# A minibinder against a histidine-bearing surface of a PIN domain

A histidine stands out on one helix of this site, a polar ring beside a stretch of mostly hydrophobic side chains and an aspartate. The target is a predicted PIN domain nuclease from Actinomycetes, potentially part of a toxin-antitoxin system, and the design is a 73-residue minibinder. All structures and binding effects described here are predictions, and none has been measured.

Target sequence: MRFLADKNISVRLCDHLRAAGHDAVHVDHVGLYDAGDADLLEHARFDQRVVVSAFTDFGLLLAAQRSYGPSVLLTREISVAPAAVLADYFLAHLDLVAHDLRQGAIVAFGAHGIRVRRLPLG

Starting design: DDFDDFLSNNKGYSEKAREANAILNHALLQDRLDKSKSPKRRKKLKKLIRKKLRIYIKVLDNKEYFRKLLKEV

Folding the sequences together gives this model.
Amino acid sequence: MRFLADKNISVRLCDHLRAAGHDAVHVDHVGLYDAGDADLLEHARFDQRVVVSAFTDFGLLLAAQRSYGPSVLLTREISVAPAAVLADYFLAHLDLVAHDLRQGAIVAFGAHGIRVRRLPLG
Amino acid sequence: DDFDDFLSNNKGYSEKAREANAILNHALLQDRLDKSKSPKRRKKLKKLIRKKLRIYIKVLDNKEYFRKLLKEV
Repeated sequence: MRFLADKNISVRLCDHLRAAGHDAVHVDHVGLYDAGDADLLEHARFDQRVVVSAFTDFGLLLAAQRSYGPSVLLTREISVAPAAVLADYFLAHLDLVAHDLRQGAIVAFGAHGIRVRRLPLG
Repeated sequence: DDFDDFLSNNKGYSEKAREANAILNHALLQDRLDKSKSPKRRKKLKKLIRKKLRIYIKVLDNKEYFRKLLKEV
């Protein structure tokens, strides 16, 4: 699966995802470090990537735009876990949410479970 | 019952996913412990961590991994 990791995501998480056969890029490595949230979503939609972020403002932007994509994976409270632990968690649960992510969804990985909201919001 | 809570929260997950859930939740509690300065809160967190590790040892396949973590608490 193709991912674009926001600046608040460890580059090491991207390394682990790539080692598992995914096409993961970090904003630092594609010249998007200073991009605003709206520009990041636009780039991810154009490049057909799922956005990975610890920050939640993407839901508000996607709702305001009534957008069908990009899909977003949120790490929120679990983002403090070591990158290898978070990567193993991602890889162990990705198949459960892959269909939703391909169709357009906001998926939140949390300490108490996985939440899925299909796009468009609203 | 803590065993029932673990089983309910992990219903429908593969063994690999259940292990990943347990390792993640342990890492989150360890982070909370590392950030706590109060001796009383630290003692309470260590007790919770040991309790959860004993559940993981009982119900998960990778028992030696969690036994090593339990020794370190």

The binder meets the target mainly through its second helix. Binder A17 lies against target H93, and binder N21 forms a hydrogen bond with the same ring. Farther along, binder I23, L24, L28 and D31 cover a patch made of target I78, V80, V85, Y89 and A111. Binder Y13 joins in from the preceding loop.

Each step makes one or more changes to the template, meaning the best design so far, and is judged against it. Numbered positions always belong to the binder.

## Around target H93 and along the binder's second helix

Step 1 changes Y to F at position 13 and N to D at position 21. The tyrosine rests on target H93 and L96, and the asparagine hydrogen-bonds to H93. The variant is expected to be a far weaker binder, and no reliable placement on the target emerges. One change removes a hydroxyl and the other replaces a neutral amide with a negative charge. Either could upset the polar contacts around the histidine.

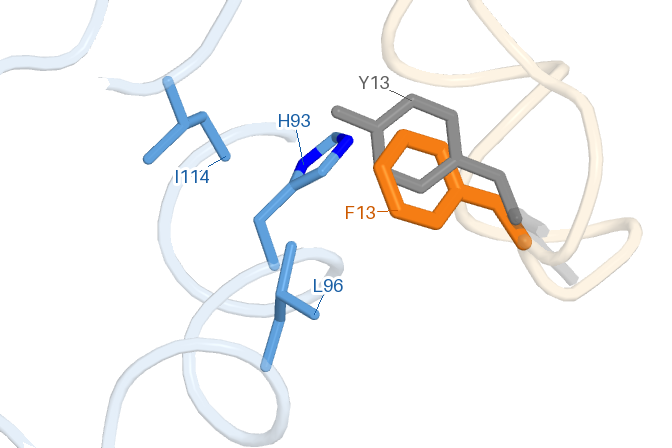
Y to F at position 13, with the old side chain in gray, the new one in orange and target H93, L96 and I114 in blue. In every panel, a dashed line is a polar contact in that particular model; the description keeps to bonds found in a majority of the models.

Step 2 pairs A to M at position 20 with L to H at position 24. The alanine only grazes target D88, Y89, A92 and H93, while the leucine sits against target I78, V85 and Y89. A much weaker binder is expected, with an uncertain binding mode. Methionine may be too large for the space over the target helix, and histidine may be too polar for the leucine's patch.

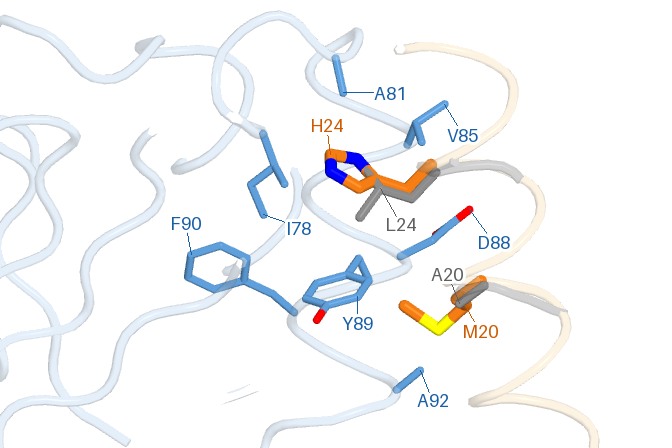
L to H at position 24 and A to M at position 20, overlaid on the template's pose near target I78, V85, D88 and Y89.

In step 3 the only change is A to K at position 27, where alanine lightly brushes target A81, P82 and V85. This is expected to be a far weaker binder. Its contacts cannot be assigned with confidence, but a long, charged side chain probably fits poorly against such a close, nonpolar surface.

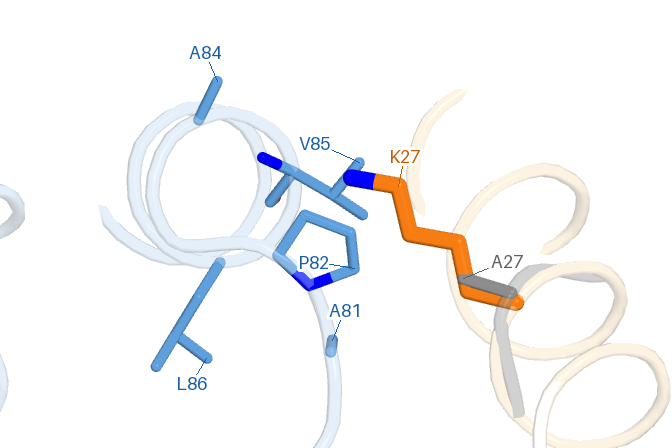
A to K at position 27, overlaid on the template's pose beside target A81, P82 and V85.

Step 4 changes N to I at position 21, the hydrogen-bond partner of target H93. The expected result is a much weaker binder, without a dependable model of the complex. Isoleucine's side chain cannot form hydrogen bonds and branches close to the backbone, so the asparagine's polarity and shape both plausibly matter.

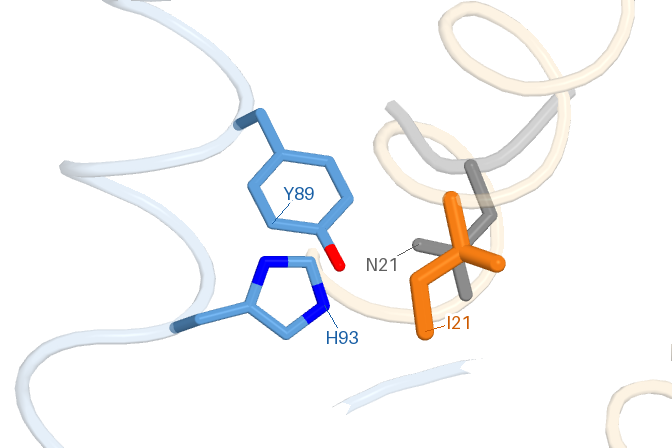
N to I at position 21, with target Y89 and H93.

Step 5 changes A to Q at position 17, where the alanine's methyl group touches target H93. This design is expected to be a far stronger binder, and it becomes the template. Glutamine keeps the H93 contact, lies against target A92 and hydrogen-bonds to the A92 backbone. The likely advantage is a side chain long enough to reach the target's main chain, with an amide at its tip to anchor it there.

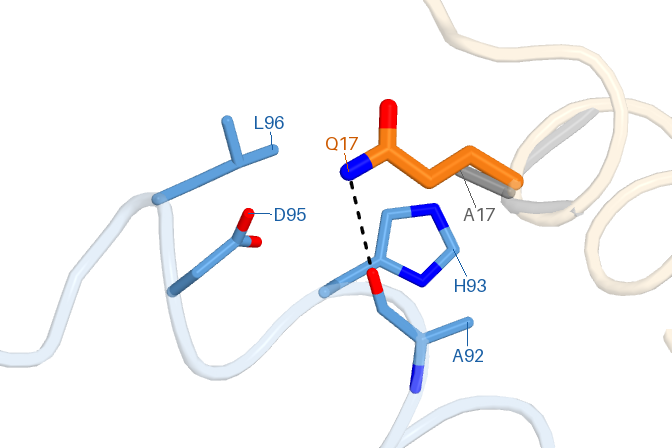
A to Q at position 17, with target A92, H93, D95 and L96.

Step 6 combines Q to L at position 17 with L to N at position 24. The glutamine engages target A92 and H93, and the leucine covers target I78, V85 and Y89. The pair is expected to give a far weaker binder, whose position on the target is unresolved. A polar anchor turns hydrophobic and a hydrophobic contact turns polar, and both could be costly.

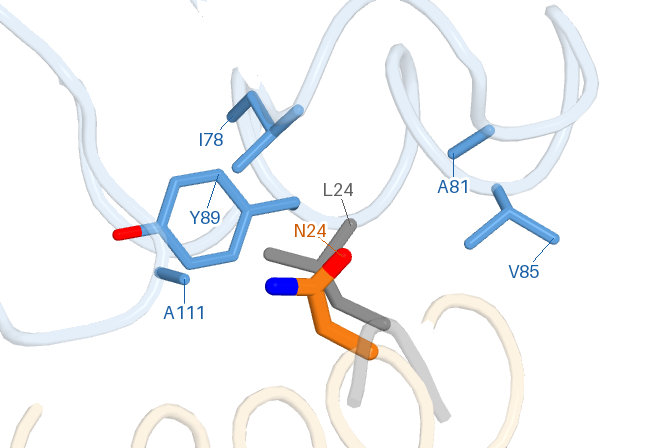
L to N at position 24, overlaid on the template's pose near target I78, V85 and Y89.

Step 7 makes the change of Q to L at position 17 alone, replacing the residue bonded to the backbone of target A92. Again a far weaker binder is expected, with no trustworthy bound arrangement. Leucine offers similar bulk without the amide, which suggests that glutamine's value lies in its hydrogen bond more than in filling space.

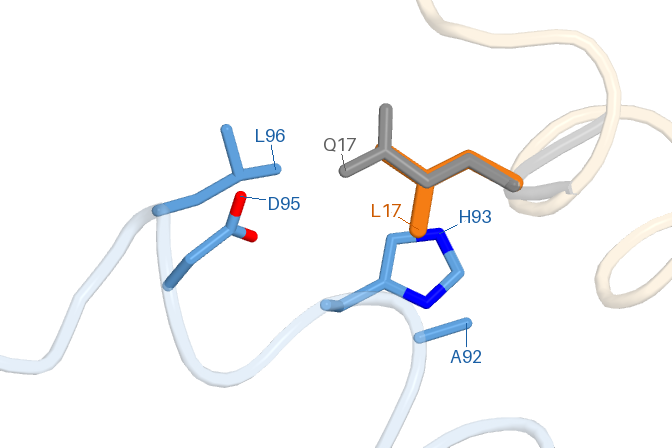
Q to L at position 17, overlaid on the template's pose beside target A92 and H93.

Step 8 changes Q to W at position 17, L to V at position 24, A to I at position 27 and L to I at position 28. The old residues span the site, from target A92 and H93 through V85 and Y89 to I78, A81 and A111. The variant is expected to be a much weaker binder and cannot be placed reliably. Losing the glutamine may be enough, though three new β-branched residues could also strain the binder's helix.

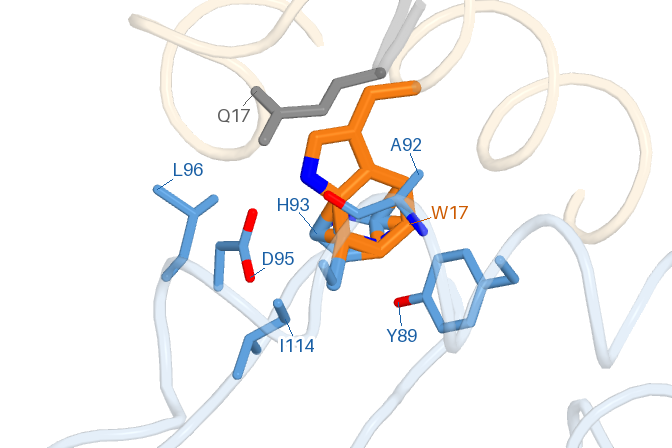
Q to W at position 17, with target Y89, A92, H93 and L96.

## The flank by target V85 and the binder's first helix

Step 9 changes F to I at position 3 and I to K at position 23. The phenylalanine, in the first helix, has no lasting contact with the target, while the isoleucine leans on target V85. The result is expected to be a stronger binder, and both changes enter the template.

Binder K23 forms a salt bridge with target D88. Nearby, binder A27 settles against target A81, and binder L24 loses its contact with target V85. The charge pair is the most plausible source of the gain, although a contribution from position 3 cannot be excluded.

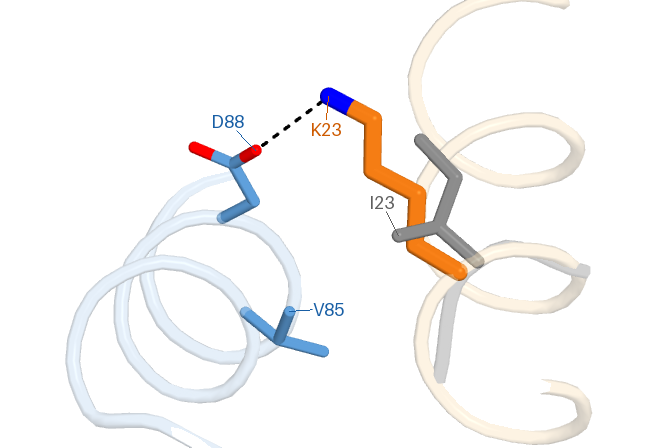
I to K at position 23, with target V85 and D88.

Step 10 changes D to E at position 4, a first-helix residue with no regular partner on the target. The variant is expected to be about as strong a binder as the template, which stays in place. Glutamate keeps the charge and likewise finds no partner.

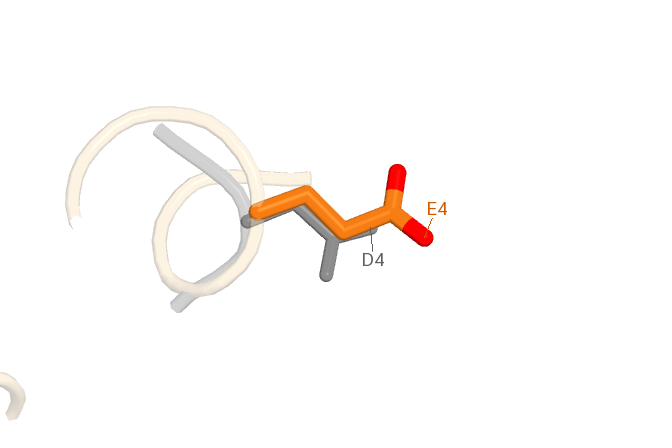
D to E at position 4, with no target residue near enough to draw.

In step 11 the change is A to M at position 27, where alanine now rests on target A81. A far weaker binder is expected. Methionine touches target P82 and V85 as well as A81, so the contacts alone do not explain the loss. Taken with the lysine in step 3, the result suggests that a long side chain here keeps the helix from seating closely, even when it is hydrophobic.

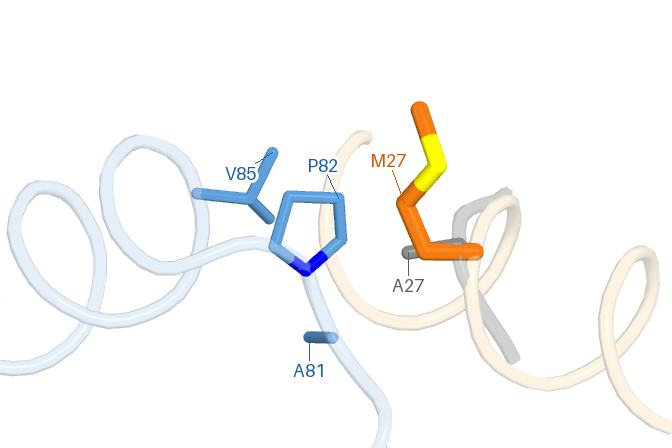
A to M at position 27, with target A81, P82 and V85.

## The edge by target A92 and its neighbours

Step 12 changes K to R at position 16, where lysine lies against target A92. The design is expected to be neither a stronger nor a weaker binder, and it is not carried forward. Arginine makes the same contact, probably because either long side chain can lie over the alanine.

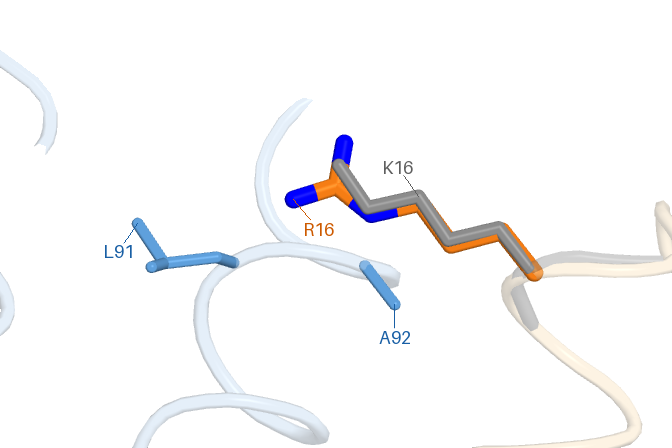
K to R at position 16, with target L91 and A92.

Step 13 changes Q to A at position 17, K to I at position 23, N to S at position 25 and V to I at position 59. The glutamine bonds to target A92 and the lysine to target D88. The asparagine skims target A111, and the valine, in the third helix, has no steady target contact. Together the changes are expected to make a far weaker binder.

The starting contacts return: binder A17 meets target H93, binder I23 and L24 meet target V85, and binder A27 eases off target A81. Neither position 25 nor position 59 engages the target. Losing the backbone hydrogen bond and the salt bridge is the likely cause, in line with steps 5 and 9.

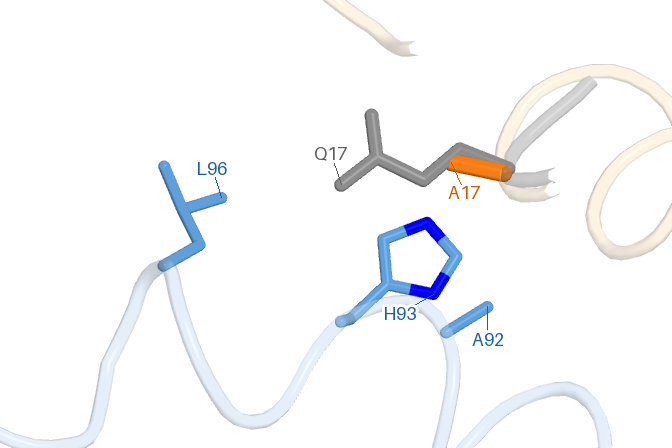
Q to A at position 17, with target A92, H93 and L96.

Step 14 changes K to N at position 16, Q to S at position 17, K to I at position 23 and A to G at position 27. Between them, the old residues contact target A92, H93, D88 and A81. This variant is expected to be a much weaker binder, and its docking is uncertain. Serine is probably too short to stand in for glutamine, isoleucine cannot form a salt bridge, and glycine tends to loosen helices. Their separate effects are unknown.

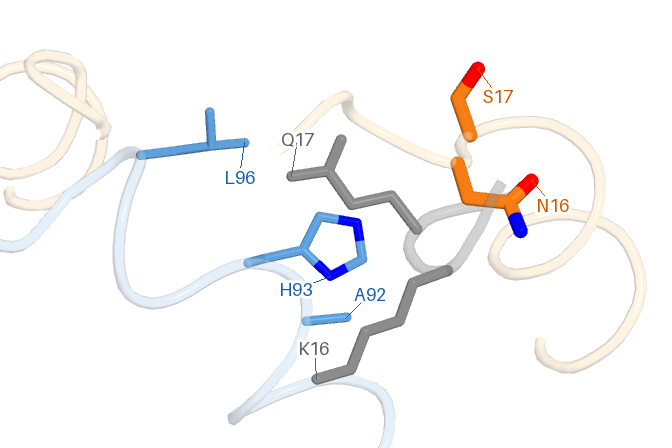
Q to S at position 17 and K to N at position 16, overlaid on the template's pose near target A92, H93 and L96.

Step 15 joins K to R at position 16 with S to D at position 38. The lysine touches target A92, while the serine sits in a loop outside the interface. A binder of about equal strength is expected, so the template is unchanged. Arginine reaches target L91 as well as A92, to no apparent benefit, and the aspartate stays out of contact.

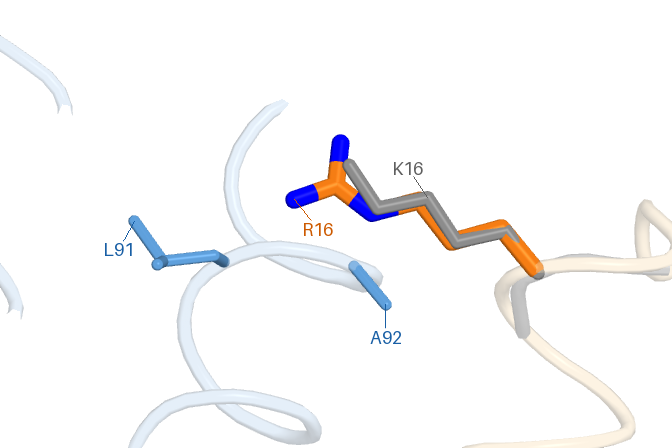
K to R at position 16, beside target L91 and A92.

Step 16 changes N to K at position 9, K to R at position 16, E to I at position 19 and I to V at position 55. Of the old residues, spread over three helices, only binder K16 consistently touches the target, at A92. The combination is expected to be a stronger binder, and all four changes pass into the template.

Arginine keeps the contact with target A92 and the other three gain none, so the contacts leave the improvement unexplained. Since arginine alone makes little difference in step 12, the other changes probably contribute, perhaps through the binder's fold or its more positive net charge.

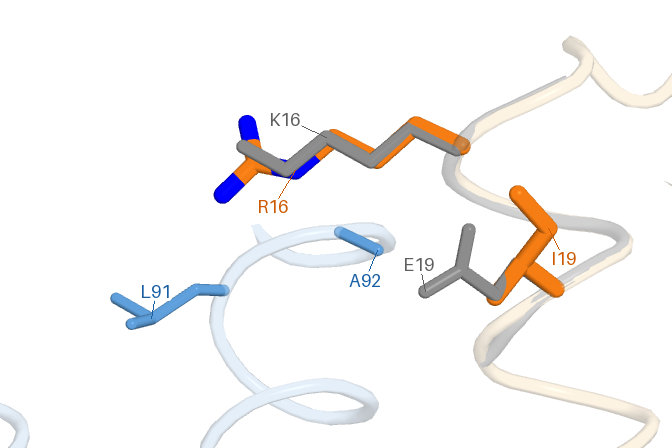
K to R at position 16 and E to I at position 19, with target L91 and A92.

## From target H93 across to the I78 patch

Step 17 changes R to F at position 16, which lies on target A92, and N to Q at position 21, which hydrogen-bonds to target H93. The expectation is a weaker binder. Phenylalanine still touches target A92, but the new glutamine only brushes target Y89 and H93, and the hydrogen bond is gone.

Binder Y13 and Q17 also lose their packing against target H93, while binder A20 and K23 pick up contacts with target D88 and V85, respectively. Glutamine's extra methylene may misplace the amide and disturb the whole cluster around the histidine, though the phenylalanine could share the blame.

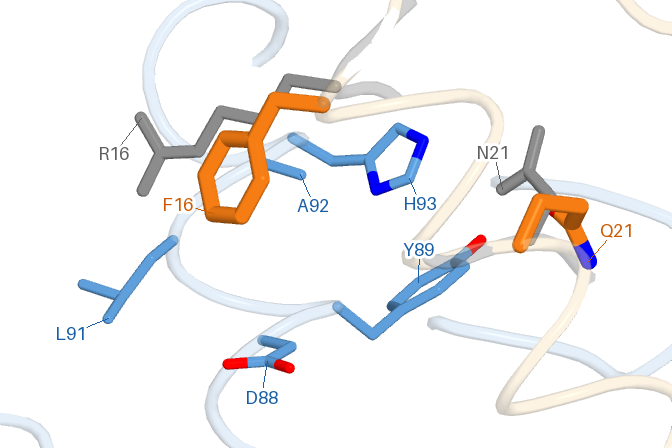
R to F at position 16 and N to Q at position 21, with target Y89, A92 and H93.

Step 18 changes A to K at position 20 and L to I at position 28. The alanine sits just within reach of target D88, Y89, A92 and H93, and the leucine presses on target I78 and A111. The design is expected to be a far weaker binder, with no well-defined complex. Lysine may crowd the centre of the interface despite the nearby aspartate, and isoleucine's branching may fit the hydrophobic patch less well.

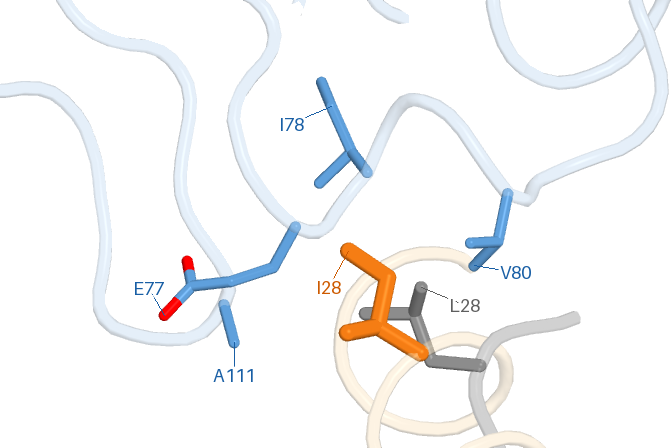
L to I at position 28, with target E77, I78, V80 and A111.

Step 19 changes Q to L at position 17, A to L at position 20, K to R at position 23 and L to H at position 28. The first three old residues face the target helix from D88 to H93, and the leucine covers target I78 and A111. A much weaker binder is expected, and its placement is unreliable. Leucine at position 17 is damaging by itself in step 7, so little can be concluded about the other three changes.

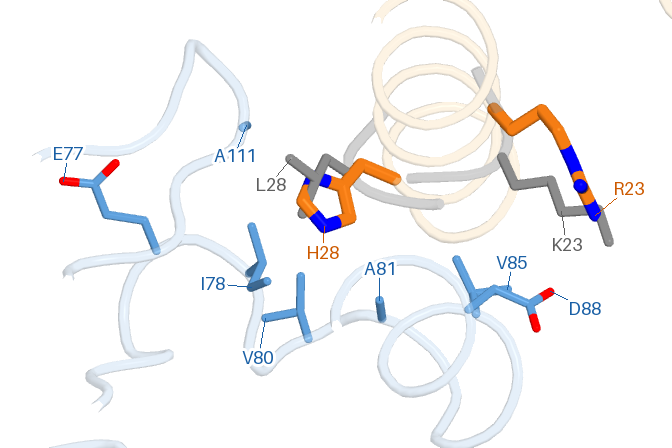
L to H at position 28 and K to R at position 23, with target I78, V85, D88 and A111.

## The whole interface

The best design is the template from step 16. Relative to the start, it carries Q17 from step 5, I3 and K23 from step 9, and K9, R16, I19 and V55 from step 16. It is expected to be a far stronger binder than the starting design, and its interface is predicted with confidence.

Final design: DDIDDFLSKNKGYSERQRIANAKLNHALLQDRLDKSKSPKRRKKLKKLIRKKLRVYIKVLDNKEYFRKLLKEV

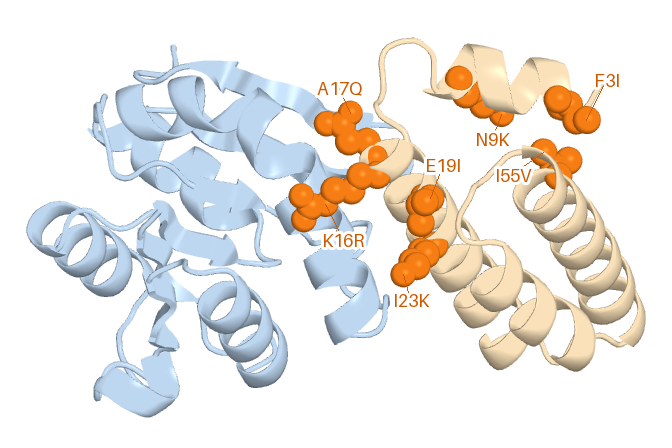
The final complex, with the target in pale blue, the binder in pale orange and the side chains that differ from the start as orange spheres.

The predictions favor a helix that brings well-placed polar groups to one end of the site and hydrophobic side chains to the other. The clearest preferences are glutamine at position 17, bonded to the backbone of target A92, and asparagine at position 21, bonded to target H93. Binder Y13 completes that cluster. Lysine at position 23 appears to suit target D88, and position 16 accepts either lysine or arginine.

At the other end, the favored design keeps leucines at positions 24 and 28 against target I78, Y89 and A111, with alanine at position 27 against target A81. Position 20, in the middle, also stays alanine. The evidence for positions 13, 20, 23, 24 and 28 comes only from combined changes, and the contact between binder D31 and target V80 is untested.

The predictions argue against hydrophobic replacements for the amides at positions 17 and 21 and against long side chains at position 27. More tentatively, they discourage bulk at position 20 and polar or β-branched substitutes for the two leucines.